# Tuning an antibody Fv against Gll1643

The starting design is an antibody Fv that sits against a helix and the adjoining loop of the bacterial protein Gll1643, mostly through its heavy chain.

Target sequence: MKKKKSSILEAVHKTARGLYEAEAIDQLTMRKFDVLCLPPVPELAPEQIKSIRETARMSQAVFAATLNTSTSTIQKWEVGQKKPSGPALKLLHLVKDRGVEILA

Starting design: VH: QVQLQQWGAGLLKPSETLSLTCAVYGGSLKGAYLSWIRQPPGKGLEWIGEIYDLVNTRYNPSLKSRVTMSVDTSKNQFSLKVSSVTAADTAVYFCARGESAESGMDVWGKGTTVTVSS VL: QSVLTQPPSASGTPGQRVSISCSGSSSNIGINAVWWYQQLPGTAPKLLIFADDKRPSGVPDRFSGSKSGTSASLAISGLRSEDEADYYCAAFDLSLNAVVFGTGTKVTVL

The two are predicted to dock like this:
């Protein structure tokens, strides 16, 4: 389940887009609003991480190789001793939403 | 300890739909691999398909067009349907359960003999 | 159709060591765990070996598994009359997106 952008951020983003289209703000400023209004990436619970891997029918070692990380890292994520970092968390969501084939 | 009980109609005519059910006792369906395997008389084992974690299905490519598996969480049961049966579907059908991609199917039902008349 | 090939039979006398090969490919045994199942006459299969070489609780240590490249082997040491059964290897195959079983080996105790 993905988190949605807040209704306040959606309104801010839409307003900024309107100003950009009316030439009231430049492209650099519009890009700053695009980044500011990105929805937060939801956390994944340890059991969700395990479910992503098992759905791909992979061992922890094969999954680690596919994500270019260590088996130890996968193990720690699945028991809750570590949380995935920003890039790794996004990658796990991509695998969850699109399937592991997107990484090949 | 997990146990499986299976049942369903054992004698079918060609073109009918085979329907089998497997109940899981002492274990959860969530997070599990729930599988159906068949064995024609005097022949080897053939994997039919699986459901992982209630919703993630995989089917043997040779059977995929005719096979549907489902789960009933309220009864802790899972089911197999094979449409348009022929004599080639005559076999003993087993349900099985596993816990992970590496663990295999460590609990099996006793089997249901299905005969499709000629 | 099986993509894992086993000899159709193997035999030995009580006390001997019997080995059963399982020949697969890079899409199955080469990257995925190998399972071995024992099927006594008239019964459901029983998991004998998982994750290439591990025994479930209750399986005697005279059963051992190994894997090299795209092939796997089951060894039965100290062969006993109760070991007379059919033995199947199995693995997940990435190309087929399916579990595949070996062709099966009938072990006879002489």
């Amino acid at each position: 389940m993905k988190k949605k952008k807040s209704s306040i951020l959606e309104a801010v983003h839409k307003t900024a887009r309107g100003l950009y289209e009316a030439e009231a703000i430049d492209q650099l400023t519009m890009r700053k609003f695009d980044v500011l209004c990105l929805p937060p990436v939801p956390e994944l619970a340890p059991e969700q991480i395990k479910s992503i891997r098992e759905t791909a029918r992979m061992s922890q070692a094969v999954f680690a190789a596919t994500l270019n990380t260590s088996t130890s890292t996968i193990q720690k994520w699945e028991v809750g001793q570590k949380k995935p970092s920003g890039p790794a968390l996004k990658l796990l969501h991509l695998v969850k939403d699109r399937g592991v084939e997107i990484l090949a | 300890q997990v146990q499986l009980q299976q049942w369903g109609a054992g004698l079918l005519k060609p073109s009918e739909t085979l329907s089998l059910t497997c109940a899981v006792y002492g274990g959860s369906l969530k997070g599990a691999y729930l599988s159906w395997i068949r064995q024609p008389p005097g022949k080897g084992l053939e994997w039919i398909g699986e459901i992982y974690d209630l919703v993630n299905t995989r089917y043997n490519p040779s059977l995929k067009s005719r096979v549907t598996m489902s789960v009933d969480t309220s009864k802790n049961q899972f089911s197999l349907k094979v449409s348009s049966v022929t004599a080639a579907d005559t076999a003993v059908y087993f349900c099985a359960r596993g816990e992970s991609a590496e663990s295999g199917m460590d609990v099996w039902g006793k089997g249901t003999t299905v005969t499709v008349s000629s | 159709q099986s993509v894992l090939t086993q000899p159709p039979s193997a035999s030995g006398t009580p006390g001997q060591r019997v080995s059963i090969s399982c020949s697969g490919s890079s899409s199955n045994i080469g990257i995925n765990a190998v399972w071995w199942y024992q099927q006594l006459p008239g019964t459901a299969p029983k998991l004998l070996i998982f994750a290439d070489d591990k025994r479930p609780s209750g399986v005697p240590d005279r059963f051992s598994g190994s894997k090299s490249g795209t092939s796997a082997s089951l060894a039965i040491s100290g062969l006993r009359s109760e070991d007379e059964a059919d033995y199947y290897c199995a693995a997940f195959d990435l190309s087929l997106n399916a579990v595949v079983f070996g062709t099966g080996t009938k072990v006879t105790v002489l």

HC and LC mark the binder's heavy and light chains, each numbered sequentially rather than by an antibody scheme. All structures and mutation effects here are inferred from computational prediction, not measured.

The interface centers on target Glu54, Thr55 and Arg57. HC Tyr33 and Tyr52 lie against target Glu54, while HC Asn56 and Arg58 meet target Thr55. Target Arg57 forms a salt bridge with HC Glu50 and is surrounded by HC Tyr33, Arg58 and Ala101, plus LC Phe92.

Each candidate is built on and compared with the reference, meaning the best design so far.

## 1. HC Y33L

HC Tyr33, in CDR-H1, hydrogen bonds to both the side chain and backbone of target Glu54 and rests against target Arg57. The predicted affinity class for Y33L is severely compromised.

No reliable pose emerges. Leucine has neither the hydroxyl nor the flat ring, and either loss could be responsible.

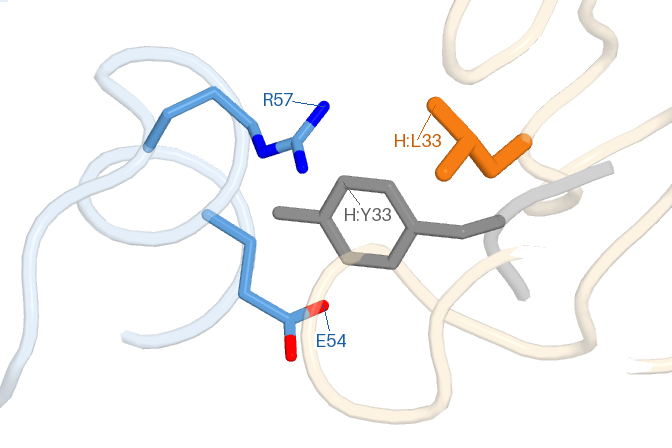
HC Y33L, with the old side chain gray, the new one orange, and target Glu54 and Arg57 blue. Throughout, dashed lines are the polar contacts of just the one model drawn; the text follows the consensus of the predictions, so the two can differ.

## 2. HC Y52V

HC Tyr52, in CDR-H2, covers target Glu54 and Thr55. Compared with the reference, Y52V produces looser predicted binding.

The model cannot place this Fv with confidence. Valine is probably too short to cover the helix as the ring does.

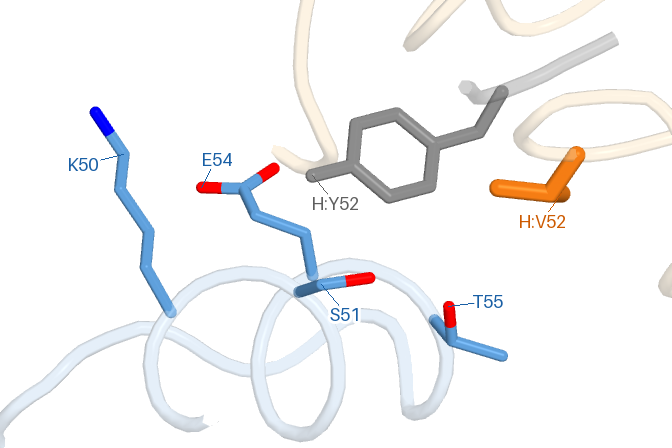
HC Y52V beside target Lys50, Ser51, Glu54 and Thr55.

## 3. HC Y52T

The same tyrosine over target Glu54 and Thr55 now becomes threonine. The Y52T change sharply decreases predicted affinity.

Again the pose is uncertain. Threonine resembles valine in size, and adding a hydroxyl apparently does not make up for the ring's reach.

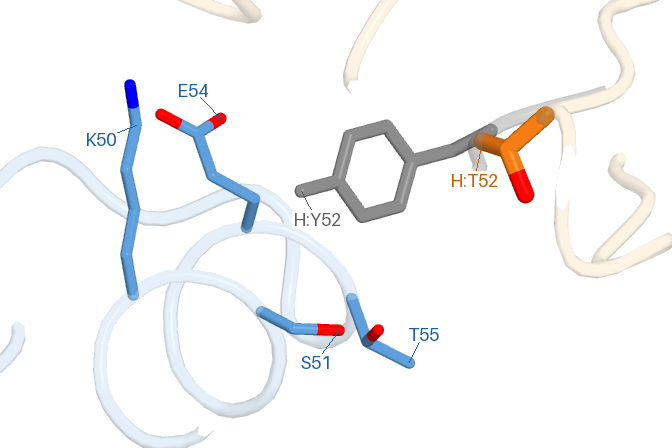
HC Y52T overlaid on the reference pose, near target Ser51, Glu54 and Thr55.

## 4. HC R58V/A101L

HC Arg58, in CDR-H2, hydrogen bonds to the backbone of target Thr55. HC Ala101, in CDR-H3, bonds through its own backbone to target Glu54 and Arg57. With R58V/A101L applied, binding is expected to be greatly reduced.

There is no dependable pose to inspect. Valine cannot supply arginine's hydrogen bond and leucine may crowd a close approach, but the two effects cannot be separated.

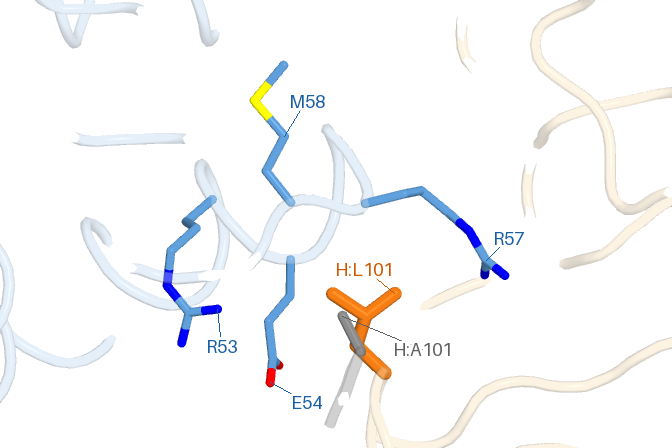
HC A101L among target Arg53, Glu54, Arg57 and Met58.

## 5. HC R58K

Besides bonding to target Thr55, HC Arg58 leans on target Arg57, bringing like charges together. I'd call R58K neutral for predicted binding, so arginine stays.

Lysine keeps the hydrogen bond and the packing, suggesting that a long donor side chain is what matters. The close approach of charges disappears without evident benefit.

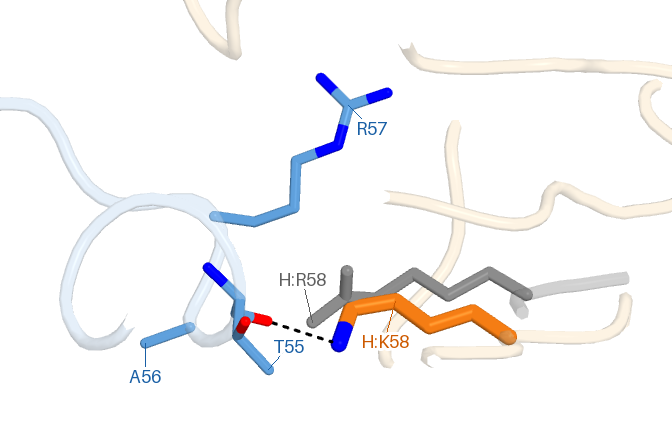
HC R58K next to target Thr55, Ala56 and Arg57.

## 6. HC E99K / LC I31L

HC Glu99, in CDR-H3, has no persistent target contact, and LC Ile31, in CDR-L1, only grazes target Val62. After E99K/I31L, the Fv is predicted to bind as before, and the pair is not kept.

The new residues are just as peripheral, which probably explains why even a charge reversal is tolerated.

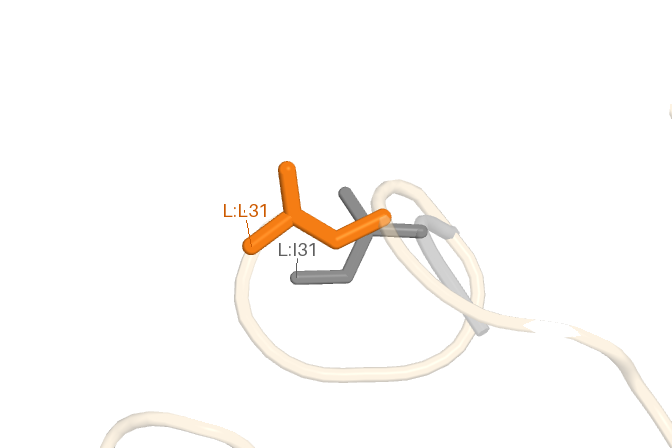
LC I31L, with no target residue close enough to draw.

## 7. HC R58S/S100N

HC Arg58 contacts target Thr55 and Arg57, while HC Ser100 brushes target Glu54. Predicted affinity for R58S/S100N is heavily compromised.

The complex has no convincing pose. Serine is likely too short to reach the backbone that arginine and lysine both engage, though the asparagine may also contribute.

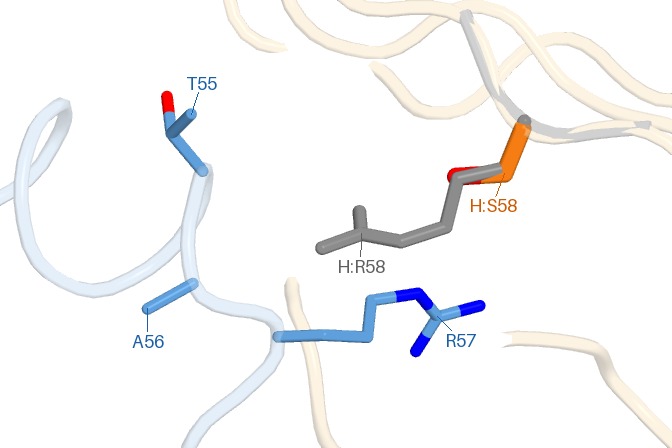
HC R58S overlaid on the reference pose, by target Thr55, Ala56 and Arg57.

## 8. HC D53V/S100Q/E102T

HC Asp53 and Ser100 lightly touch target Ser51 and Glu54, respectively, and HC Glu102 rests on target Ser59. Against the reference, D53V/S100Q/E102T produces much looser modelled binding.

No trustworthy pose results, and the modest original contacts do not explain so large a drop. Altered loop shapes are one possibility.

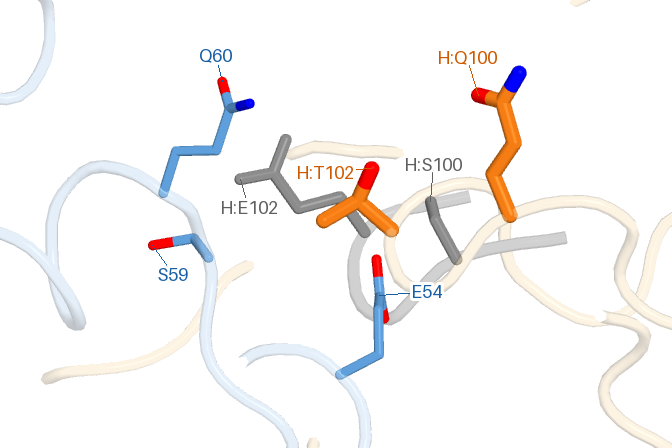
HC S100Q/E102T overlaid on the reference pose, with target Glu54, Ser59 and Gln60.

## 9. HC E99K/A101P / LC V99I

HC Glu99 makes no lasting contact, the HC Ala101 backbone bonds to target Glu54 and Arg57, and LC Val99, in CDR-L3, skims that arginine. The combined change increases predicted affinity, and all three mutations enter the reference.

HC Pro101 nestles against target Glu54, Arg57 and Met58, keeping the backbone bond to Arg57 only. HC Lys99 and LC Ile99 make marginal contacts, and HC Tyr52 takes over from HC Tyr33 in bonding to the target Glu54 side chain. Proline may stiffen CDR-H3 in a fitting shape, but its share of the gain is not isolated.

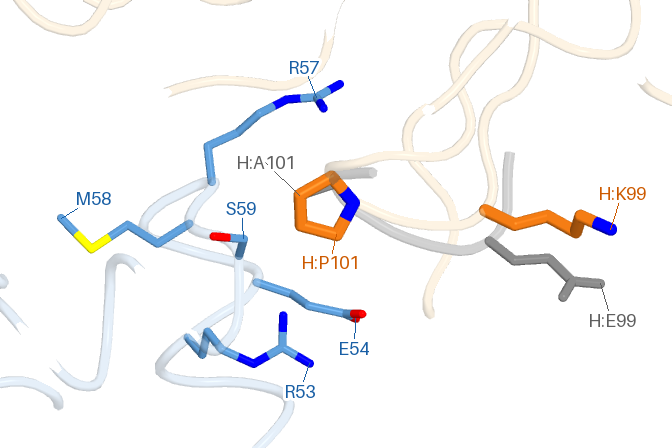
HC E99K/A101P with target Arg53, Glu54, Arg57, Met58 and Ser59.

## 10. HC Y33L / LC I31L

HC Tyr33 still bonds to the target Glu54 backbone and lies against target Arg57, while LC Ile31 just reaches target Val62. With Y33L/I31L applied, predicted binding is strongly reduced.

The pose becomes unreliable. I suspect the lost tyrosine, since Y33L alone has a similar effect in candidate 1.

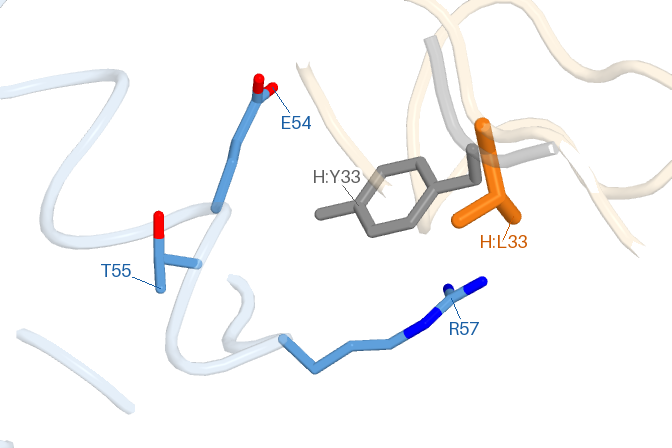
HC Y33L overlaid on the reference pose, against target Glu54, Thr55 and Arg57.

## 11. HC Y52F/E102G

HC Tyr52 now hydrogen bonds to target Glu54 as well as covering the helix, and HC Glu102 meets target Ser59. I'd call Y52F/E102G a heavy loser for predicted binding.

The model settles on no clear pose. Phenylalanine lacks the bonding hydroxyl, while glycine removes a contact and may loosen CDR-H3. Either could account for the drop.

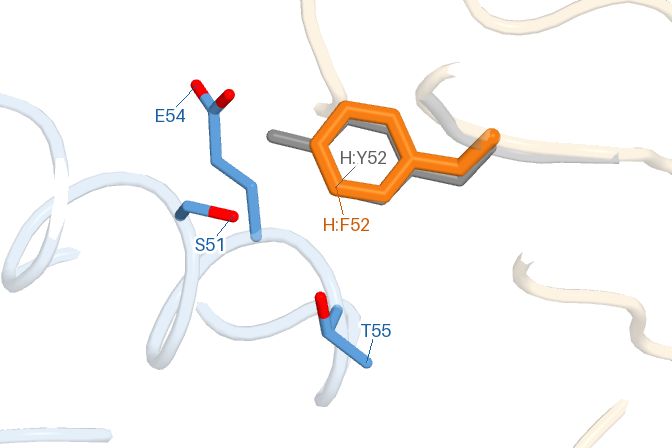
HC Y52F overlaid on the reference pose, near target Ser51, Glu54 and Thr55.

## 12. HC N56Q/E102N

HC Asn56, in CDR-H2, sits against target Thr55, and HC Glu102 against target Ser59. After N56Q/E102N, the Fv is expected to bind far more loosely.

Its placement is uncertain. Both positions stay polar, so length or the lost charge may matter. Candidates 8 and 11 also replace HC Glu102 and fare poorly, but none changes it alone.

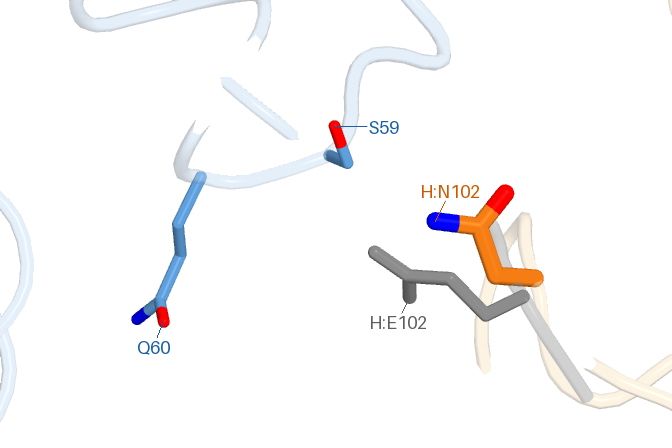
HC E102N overlaid on the reference pose, beside target Ser59 and Gln60.

## 13. HC Y52A / LC F92L

HC Tyr52 engages target Glu54 and Thr55, and LC Phe92, in CDR-L3, flanks target Arg57. For Y52A/F92L, computed affinity is badly compromised.

New contacts cannot be assigned reliably. Given the valine and threonine results, shrinking HC Tyr52 could suffice, leaving the effect of LC F92L unknown.

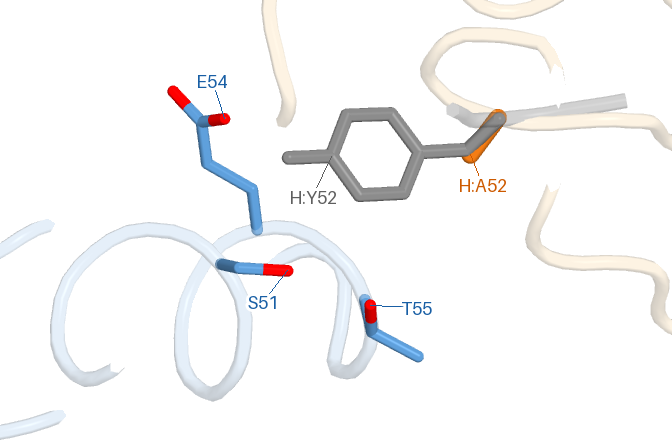
HC Y52A facing target Ser51, Glu54 and Thr55.

## 14. HC G31K

HC Gly31, in CDR-H1, makes only glancing contact with target Glu54. Compared with the reference, G31K produces equivalent predicted binding, so the reference stands.

The lysine forms a salt bridge with target Glu47. Exposed ion pairs often barely repay the cost of shedding water, which may be the case here.

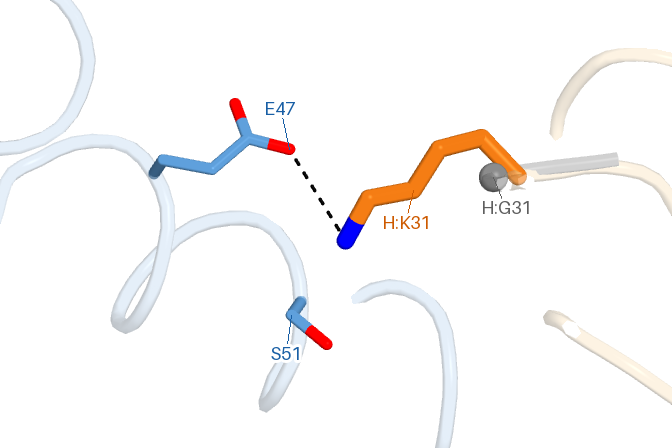
HC G31K near target Glu47 and Ser51.

## 15. LC F92S

LC Phe92 holds its ring against target Arg57. The F92S change greatly increases predicted affinity, making this candidate the reference.

Serine only grazes target Ala56, but its surroundings rearrange. HC Arg58 moves its packing from target Arg57 to Thr55 and Ala56, and the HC Ser100 backbone gains a hydrogen bond to target Arg57. HC Pro101 and Glu102 give up target Met58 and Ser59, respectively. My reading is that the bulky ring obstructs a better seating of the heavy chain.

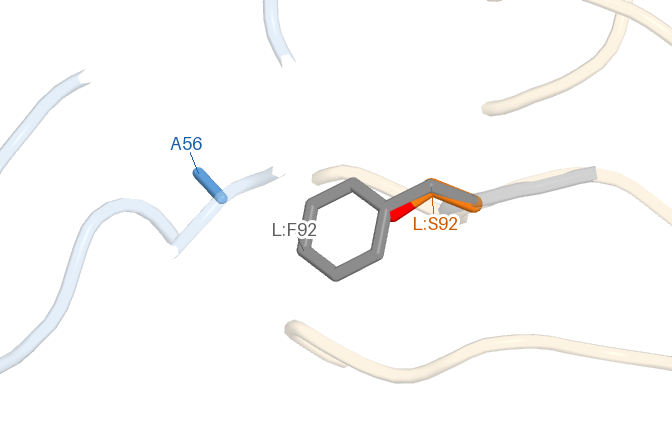
LC F92S by target Ala56, with the earlier binder overlaid on the new pose.

## 16. LC N97I

In this reference, LC Asn97 of CDR-L3 lies against target Val100 and Glu101 and hydrogen bonds to the latter. With N97I applied, modelled binding is greatly reduced.

Isoleucine keeps the packing but cannot make that bond. HC Arg58 also loses its hold on target Thr55 and Ala56, although contacts form with target Met58, Ser59 and Val62. The asparagine's amide plausibly helps anchor the whole arrangement.

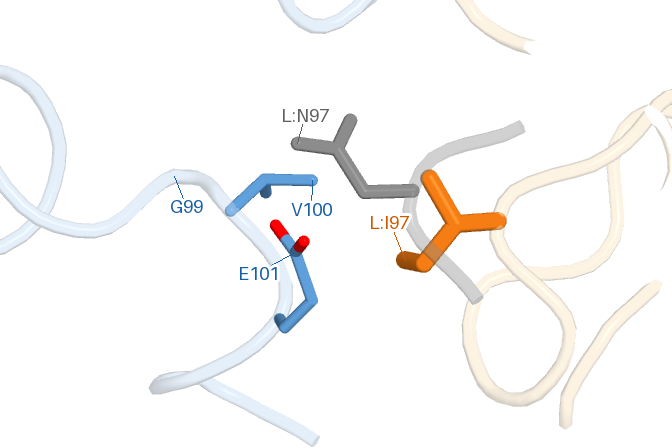
LC N97I alongside target Gly99, Val100 and Glu101.

## 17. HC G31K / LC I31L

HC Gly31 now has no consistent target contact, and LC Ile31 only brushes target Val62. I'd call G31K/I31L a winner for predicted binding, and both mutations carry forward.

HC Lys31 forms salt bridges with target Glu47 and Glu54, while LC Leu31 settles onto target Val62 in a hydrophobic contact. Both appear in earlier neutral candidates, so the rearranged interface may bring their partners within better reach. Neither can be credited alone.

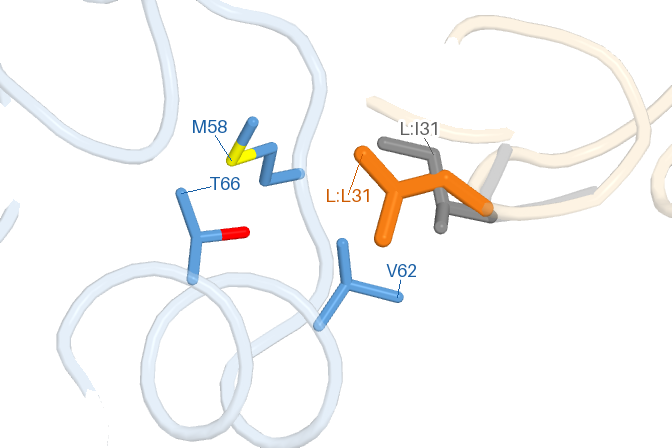
LC I31L with target Met58, Val62 and Thr66.

## 18. HC P101V / LC N32S/S92F

HC Pro101 presses against target Glu54 and Arg57. LC Asn32 skims target Arg57, Met58 and Val62, and LC Ser92 just reaches target Ala56. After these mutations, the Fv is predicted to bind much more loosely, and the reference stays.

The pose shifts. HC Val101 adds a backbone bond to target Glu54 and contact with Met58, LC Ser32 has no stable partner, and LC Phe92 returns to target Arg57. Despite other added contacts, the HC Lys31 salt bridges and HC Tyr52 hydrogen bond vanish. The restored ring is a likely contributor, given candidate 15, though the other mutations may matter too.

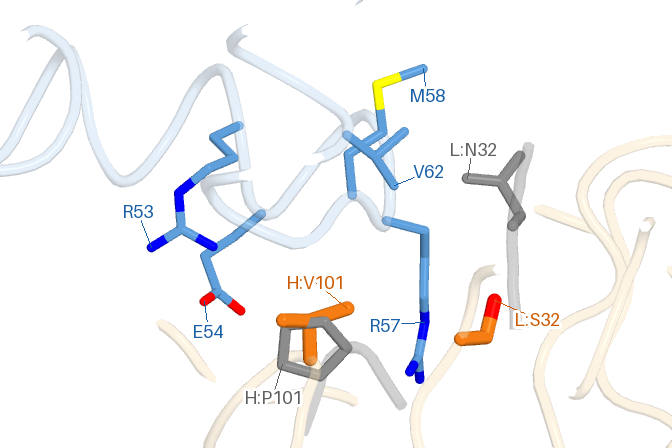
HC P101V and LC N32S among target Glu54, Arg57, Met58 and Val62.

## What this target wants

The best design is candidate 17, with far stronger predicted binding than the start. It carries HC G31K/E99K/A101P and LC I31L/F92S/V99I.

Final design: VH: QVQLQQWGAGLLKPSETLSLTCAVYGGSLKKAYLSWIRQPPGKGLEWIGEIYDLVNTRYNPSLKSRVTMSVDTSKNQFSLKVSSVTAADTAVYFCARGKSPESGMDVWGKGTTVTVSS VL: QSVLTQPPSASGTPGQRVSISCSGSSSNIGLNAVWWYQQLPGTAPKLLIFADDKRPSGVPDRFSGSKSGTSASLAISGLRSEDEADYYCAASDLSLNAIVFGTGTKVTVL

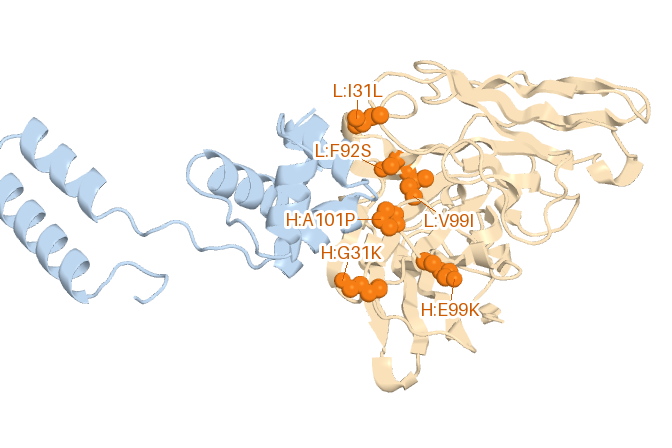
The final complex, with the target pale blue, the binder pale orange and side chains that differ from the start as orange spheres.

The predictions favor a heavy chain fitted around target Glu54, Thr55 and Arg57. That means tyrosines at HC 33 and 52 for ring packing and hydrogen bonding, and a long donor, arginine or lysine, at HC 58. Target Arg57 is held by HC Glu50, the HC Ser100 backbone, HC Pro101, LC Trp35 and LC Ile99, though none of these is tested alone.

On the light chain, they favor a small serine at LC 92 and a hydrogen-bonding asparagine at LC 97, facing target Glu101. At the edges, lysine at HC 31 near target Glu47 and Glu54 and leucine at LC 31 on target Val62 are favored as a pair.

The predictions argue against shrinking either tyrosine, putting phenylalanine at LC 92 or trading the LC Asn97 amide for a hydrophobic side chain. Shortening HC Arg58 and replacing HC Ser100 or Glu102 also look risky, although that evidence comes only from combined mutations.